The target is a head-tail adaptor protein from Lachnospiraceae.

Target sequence: MRAIPKSFLIHEAILLQEVPGEWGAESLEIIAELKRIRIEPSSKLVRDKNNVEWQLLAVMFFDCRNSSPRDFEFKEDQIVDFHGLKHRIVSIEPLYDNKKLHHCEIGMVRYAGKSDNQNRQGGRGGEHQNGWR

Starting minibinder: GRRRRLRRLLRALEEAMRPEHERALREGDREALRRIVDRMGFFLWINVQFYGDDDDADFLSPDDDDDEARAARAAAEEYLR

Predicted structure:
């Protein structure tokens, strides 16, 4: 199967992670510069690793061969800064071609910082969270 | 075949993008027109070249309760939002 053509991978973004900051506030550290990616709007509903449901803001397409950096593994809760708008990764969907990873579809929501972290803490455990009780 | 599947997907994508396309034409917004063409190309590639490599002849065959064709159109519309 062919890689996603570079002519469709027209976007760039900055990958960040939350690190402890002063006074208990989060701080953002740059992990990587993402090149030859594609970010598209989405309103799809997905579930994260803790079975918390999210309505996506966008999906990022990352091609194993044509996107940069190579041999890179995304993790939930990493932050993607696209044109100054920060997103939180909440789902990572690997797509395979004959058992070989072809590309990833990365589900993202708006990054809200501290309130996101509190909401995610409340979602841990998987029973009743976020007011559905 | 593949030509019929591509036509159906293109039709669904065109219908989903029509309001922005009409606005862009009315206002002479060349950047929006380029973006529309680029987005159509990308979604066609994803839905035909990658996801369509399976038994996709059945996936896009003529309808008679063709739920997979409806799903393909819905997926295209979702990506265009």
């Amino acid at each position: 199967m062919r890689a996603i053509p570079k002519s469709f991978l027209i976007h760039e973004a900055i990958l960040l992670q939350e690190v402890p900051g002063e006074w208990g506030a989060e701080s953002l550290e740059i992990i990587a510069e993402l090149k030859r990616i594609r970010i598209e709007p989405s309103s799809k509903l997905v579930r994260d690793k803790n079975n918390v449901e999210w309505q996506l803001l966008a999906v990022m397409f990352f091609d194993c061969r044509n996107s940069s950096p190579r041999d890179f593994e995304f993790k939930e809760d990493q932050i993607v800064d696209f044109h100054g708008l920060k997103h939180r990764i909440v789902s990572i969907e690997p797509l395979y071609d004959n058992k070989k990873l072809h590309h990833c579809e990365i589900g993202m929501v708006r990054y809200a910082g501290k309130s996101d972290n509190q909401n995610r803490q409340g979602g841990r455990g998987g029973e009743h969270q976020n007011g559905w009780r | 075949g593949r030509r019929r599947r591509l036509r159906r997907l293109l039709r669904a994508l065109e219908e989903a993008m029509r309001p922005e396309h009409e606005r862009a034409l009315r206002e002479g917004d060349r950047e929006a027109l380029r973006r529309i063409v680029d987005r159509m190309g990308f979604f066609l590639w994803i839905n035909v070249q990658f996801y369509g490599d399976d038994d996709d002849a059945d996936f896009l065959s003529p309808d008679d309760d063709d739920d997979e064709a409806r799903a393909a159109r819905a997926a295209a519309e979702e990506y265009l939002r």

All structures here are computed, and every statement about binding is a prediction drawn from them, not a measurement.

Problem: What does Ile46Ala, in the binder's second helix, do to predicted binding?

Solution: It is expected to hurt, so the starting design remains the incumbent. Ile46 rests against target Ile4, whereas the alanine variant cannot be placed reliably on the target. A methyl group is probably too small to sustain that hydrophobic contact.

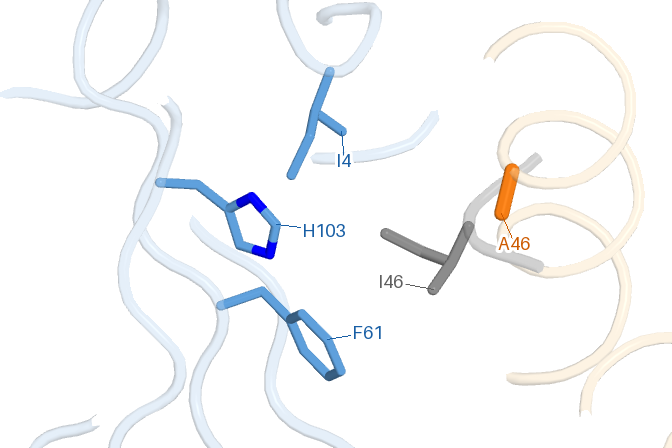
Ile46Ala overlaid on the earlier pose near target Ile4, Phe61 and His103, with the old side chain gray, the new one orange and target residues blue. Here and below, any dashes link polar atoms that lie close in one sampled model; the text goes by what most predictions agree on, which may be fewer bonds.

Problem: How does Ile46Glu fare at the same binder position?

Solution: This variant is a poorer predicted binder, and its placement is also uncertain. Glutamate is longer than alanine but brings a charge toward target Ile4. Together, the two results suggest a need for nonpolar bulk.

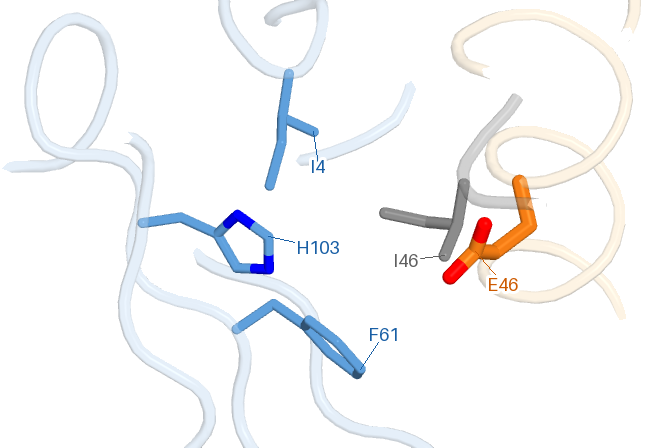
Ile46Glu beside target Ile4, Phe61 and His103.

Problem: What follows from Phe42Met, one turn earlier in the binder's helix?

Solution: The variant is predicted to bind worse. Phe42 lies against target Phe8, Arg38 and Phe61, and with methionine no dependable arrangement emerges. A flat ring likely fits these aromatic and arginine neighbors better than a flexible chain.

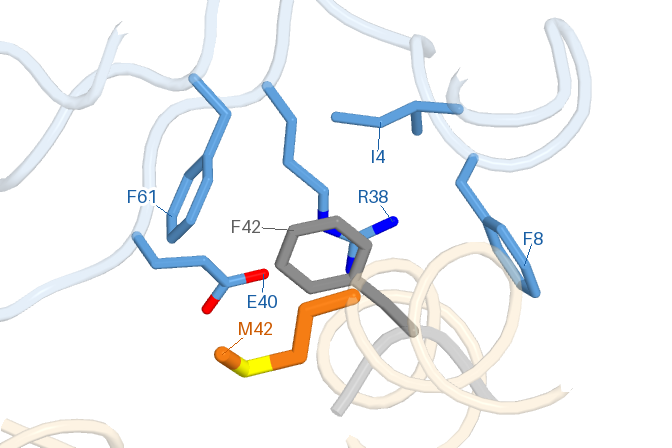
Phe42Met overlaid on the earlier pose, with target Ile4, Phe8, Arg38, Glu40 and Phe61.

Problem: What about Phe50Met, farther along the same binder helix?

Solution: It is predicted to bind far better and becomes the incumbent. Phe50 contacts target Met1, Leu95, Tyr96, His102 and His103, of which methionine keeps Met1, Leu95 and His103. The binder settles differently, bringing its Asp65 against target Pro5 and its Glu68 into a salt bridge with target Arg2. The slimmer side chain may help by allowing this repositioning.

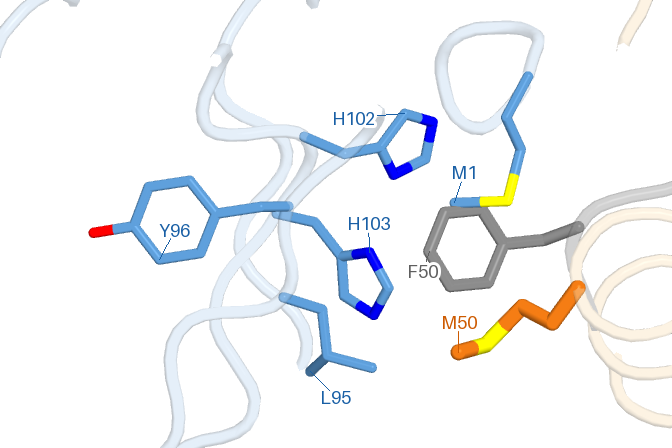
Phe50Met among target Met1, Leu95, Tyr96, His102 and His103.

Problem: How does Phe59Val, in the binder's third helix, compare with the incumbent?

Solution: It is a poorer predicted binder. Neither side chain touches the target consistently, yet binder Arg73 loses its hydrogen bond to the backbone of target Ser7 and its contact with target Phe8. Phe59 may support the interface indirectly through the binder's fold.

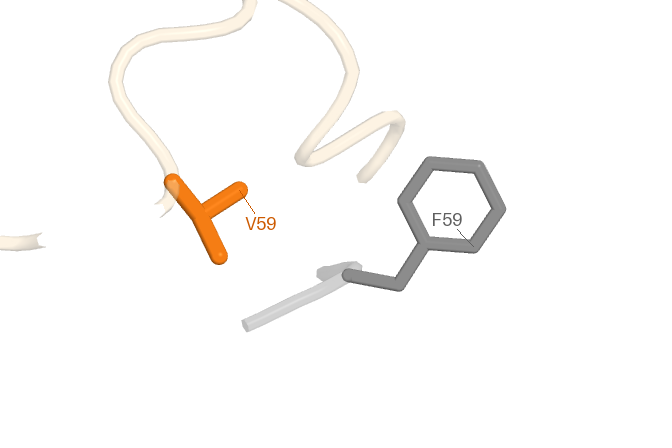
Phe59Val, with the old binder overlaid on the new pose and no target residue close enough to draw.

Problem: What is the effect of Asp63Phe, in a binder loop?

Solution: Predicted binding is about the same, and the incumbent stays. Aspartate has no lasting target contact here, and phenylalanine only grazes target Arg2, apparently too lightly to matter.

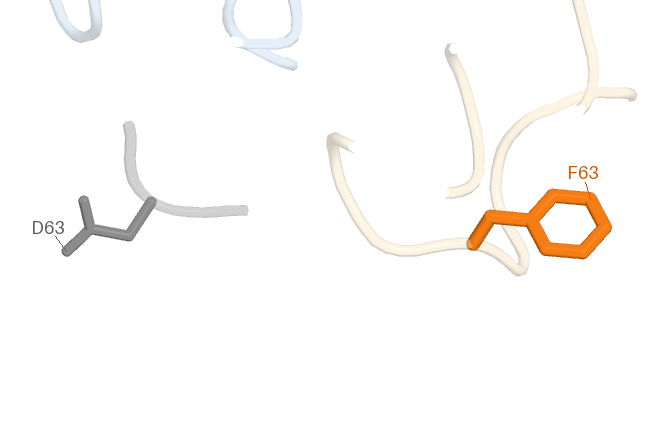
Asp63Phe, with the old binder overlaid on the new pose and no target residue near enough to show.

Problem: How does Ala69Leu, in the binder's fourth helix, turn out?

Solution: It is expected to hurt badly. Ala69 nestles against target Pro5 and Phe8, while the leucine variant has no trustworthy placement. The space probably fits a methyl group and little more.

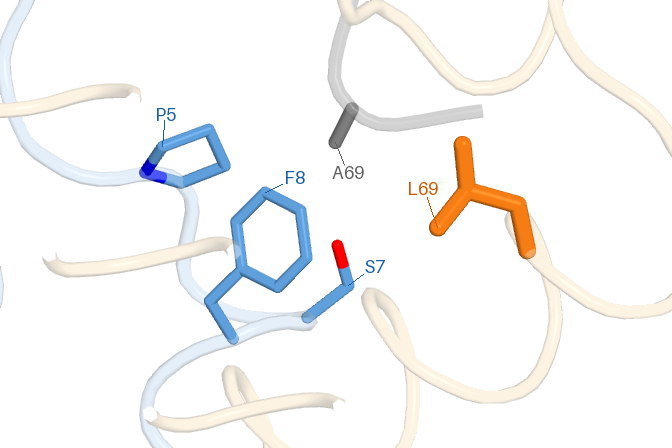
Ala69Leu overlaid on the earlier pose, by target Pro5, Ser7 and Phe8.

Problem: What does Arg39Ser do in the binder's second helix?

Solution: It leaves predicted binding essentially unchanged and is not kept. Arg39 leans on target Glu40 and forms a salt bridge with it. Serine offers a hydrogen bond to the same glutamate, which seems an adequate substitute.

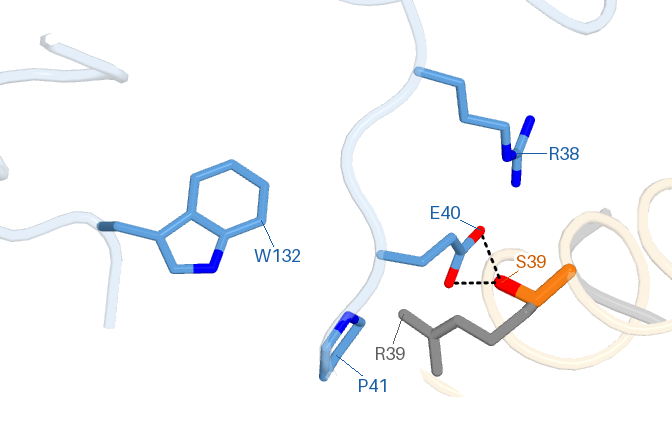
Arg39Ser with target Arg38, Glu40, Pro41 and Trp132.

Problem: How does Asp65Trp fare in the binder's fourth helix?

Solution: The variant is predicted to bind far worse. Asp65 sits against target Pro5, and with tryptophan the model finds no convincing complex. Aromatic rings often pair well with proline, but this one may be too large for the space.

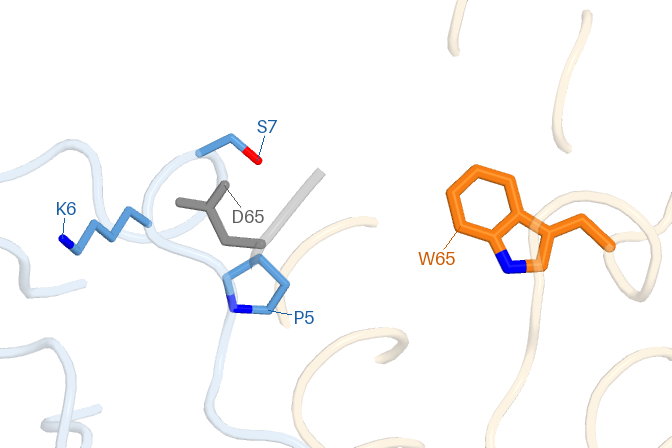
Asp65Trp overlaid on the earlier pose, near target Pro5, Lys6 and Ser7.

Problem: What follows from Arg35Phe, in the binder's second helix?

Solution: This is a much poorer predicted binder. Arg35 has no persistent partner on the target, yet the phenylalanine variant cannot be positioned with any certainty. The contacts do not explain the loss.

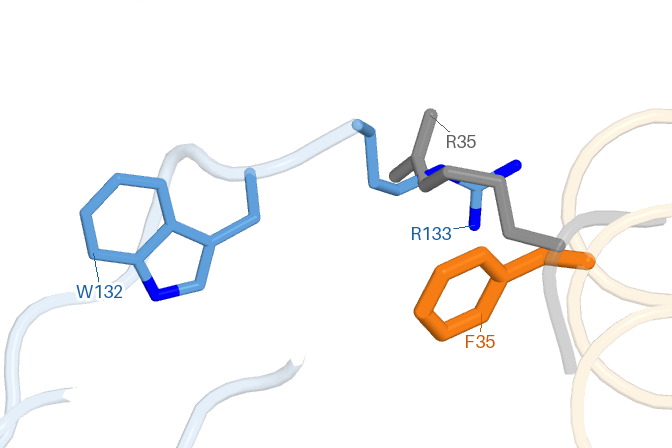
Arg35Phe with target Trp132 and Arg133.

Problem: What does Asp66Glu do in the binder's fourth helix?

Solution: It is expected to help, and it joins Met50 in the new incumbent. Asp66 makes no regular target contact, but glutamate hydrogen-bonds to the backbone of target Lys6 and Ser7 and to the Ser7 side chain. The extra methylene probably brings the carboxylate within reach of these donors at the start of a target helix.

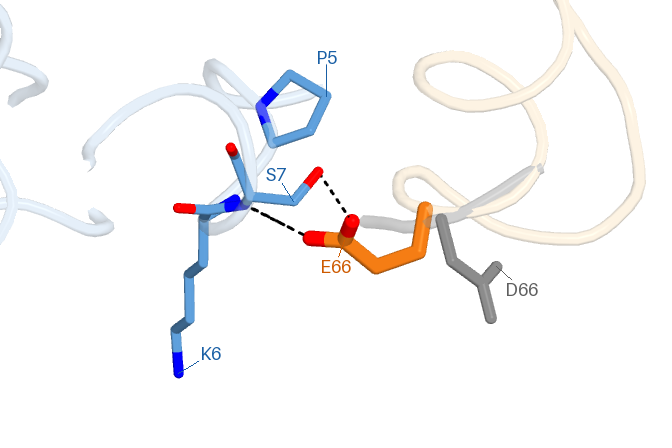
Asp66Glu beside target Pro5, Lys6 and Ser7.

Problem: How does Glu66Arg compare at that binder position?

Solution: It is predicted to bind much worse, so Glu66 stays. The hydrogen bonds to target Lys6 and Ser7 vanish and the binder moves. Binder Met50, Pro62 and Asp65 also lose the contacts they have in the incumbent with target His102, Arg2 and Pro5, respectively. The site appears to need both reach and a hydrogen-bond acceptor, and arginine supplies only reach.

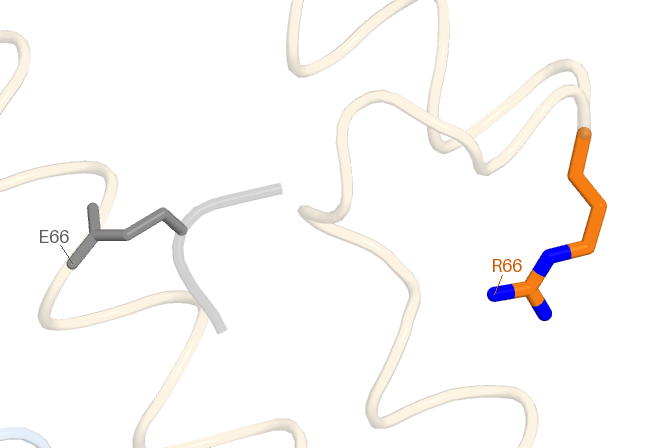
Glu66Arg, with the old binder overlaid on the new pose and no target residue in drawing range.

Problem: What is the effect of Asp38Tyr, in the binder's second helix?

Solution: It is expected to hurt considerably. Asp38 forms a salt bridge with target Arg38, and the tyrosine variant has no reliable binding position. Replacing the charge with a bulky neutral ring likely removes an anchor.

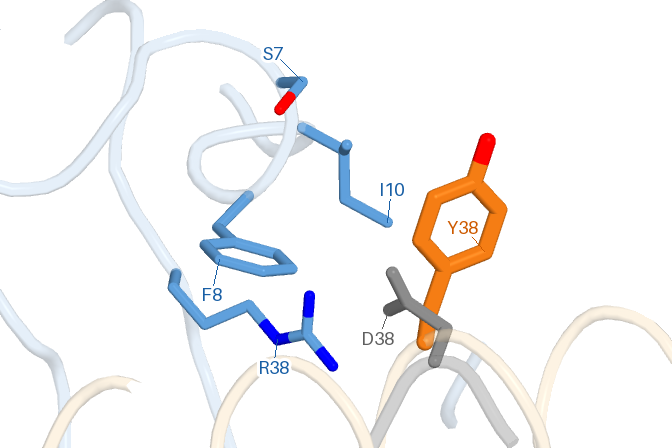
Asp38Tyr near target Ser7, Phe8, Ile10 and Arg38.

Problem: How does Tyr51Asn, in the same binder helix, turn out?

Solution: Predicted binding holds about level, and the incumbent stands. Tyrosine merely brushes target Leu95, while asparagine makes no sustained contact and binder Met50 slips off target His102. These contacts seem to contribute little.

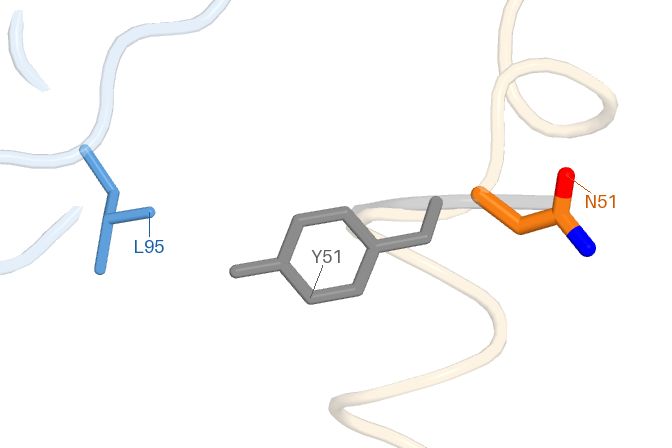
Tyr51Asn with target Leu95.

Problem: What about Gln49Lys, just before binder Met50?

Solution: The variant is predicted to bind worse. Gln49 lightly touches target Met1 and Arg2. Lysine presses against Met1, and binder Asp65 gains a salt bridge with Arg2, but binder Met50 loses its own contact with Met1. Lysine may be displacing a more useful hydrophobic partner.

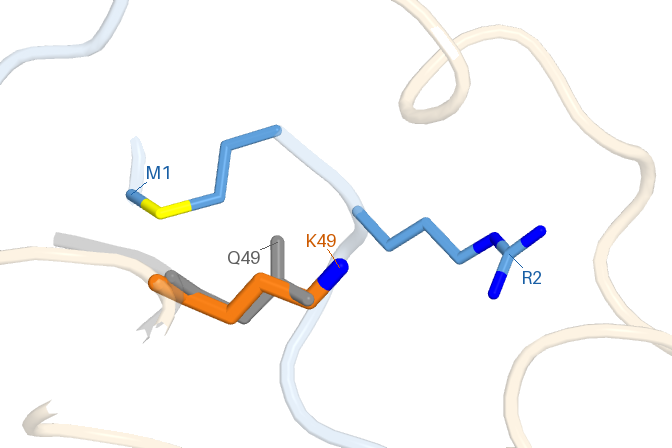
Gln49Lys beside target Met1 and Arg2.

Problem: How does Trp45Arg fare in the binder's second helix?

Solution: It is a far poorer predicted binder. Trp45 spreads across target Arg2, Ala3, Ile4, Pro5 and Phe8, whereas the arginine variant yields no credible placement. A narrow, charged side chain is unlikely to cover this mostly nonpolar patch as the broad indole ring does.

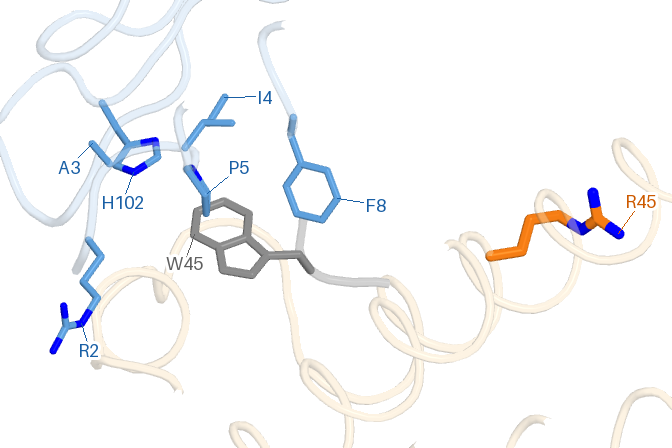
Trp45Arg overlaid on the earlier pose, with target Arg2, Ala3, Ile4, Pro5, Phe8 and His102.

Problem: What does Glu68Gln do in the binder's fourth helix?

Solution: It is expected to help and becomes the incumbent. Glu68 lies along target Arg2 and forms a salt bridge with it, while glutamine only skims that residue. The contacts do not account for the gain, though removing a charge might ease repulsion within this acidic stretch of the binder.

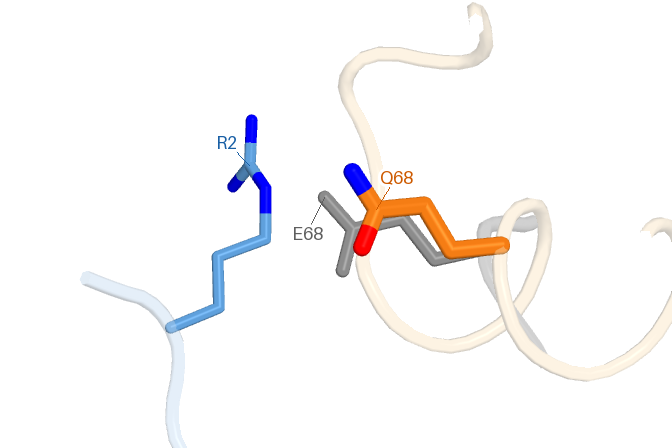
Glu68Gln with target Arg2.

The best design overall carries Phe50Met/Asp66Glu/Glu68Gln. It is predicted to bind far better than the starting design, with a confidently modeled interface.

Final sequence: GRRRRLRRLLRALEEAMRPEHERALREGDREALRRIVDRMGFFLWINVQMYGDDDDADFLSPDDDEDQARAARAAAEEYLR

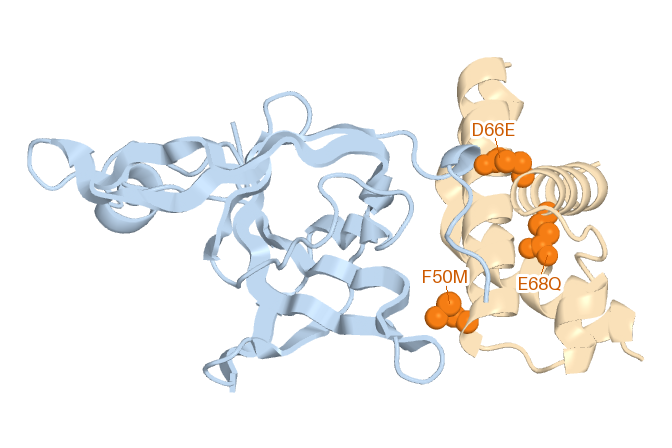
The final complex, with the target pale blue, the binder pale orange and the side chains that differ from the start as orange spheres.

The predictions favor a hydrophobic core on the binder's second helix: tryptophan at 45 across the target's N-terminal segment, an aromatic ring at 42 against target Phe8, Arg38 and Phe61, and nonpolar bulk at 46 against target Ile4. At 50, facing target Met1, Leu95 and His103, they prefer flexible methionine to phenylalanine. On the same helix, they favor aspartate at 38 opposite target Arg38, while either arginine or serine at 39 serves target Glu40.

On the binder's fourth helix, the predictions favor glutamate at 66 to accept hydrogen bonds from target Lys6 and Ser7, a small side chain at 69 against target Pro5 and Phe8, and neutral glutamine at 68. Binder Arg73 also engages target Ser7 and Phe8, though it is not itself varied.

They argue against charge at binder positions 45 and 46, positive charge at 49 and 66, and bulk at 65 and 69. Binder positions 51 and 63 tolerate the changes tried, but Arg35 and Phe59 are best kept even though neither holds a consistent contact with the target.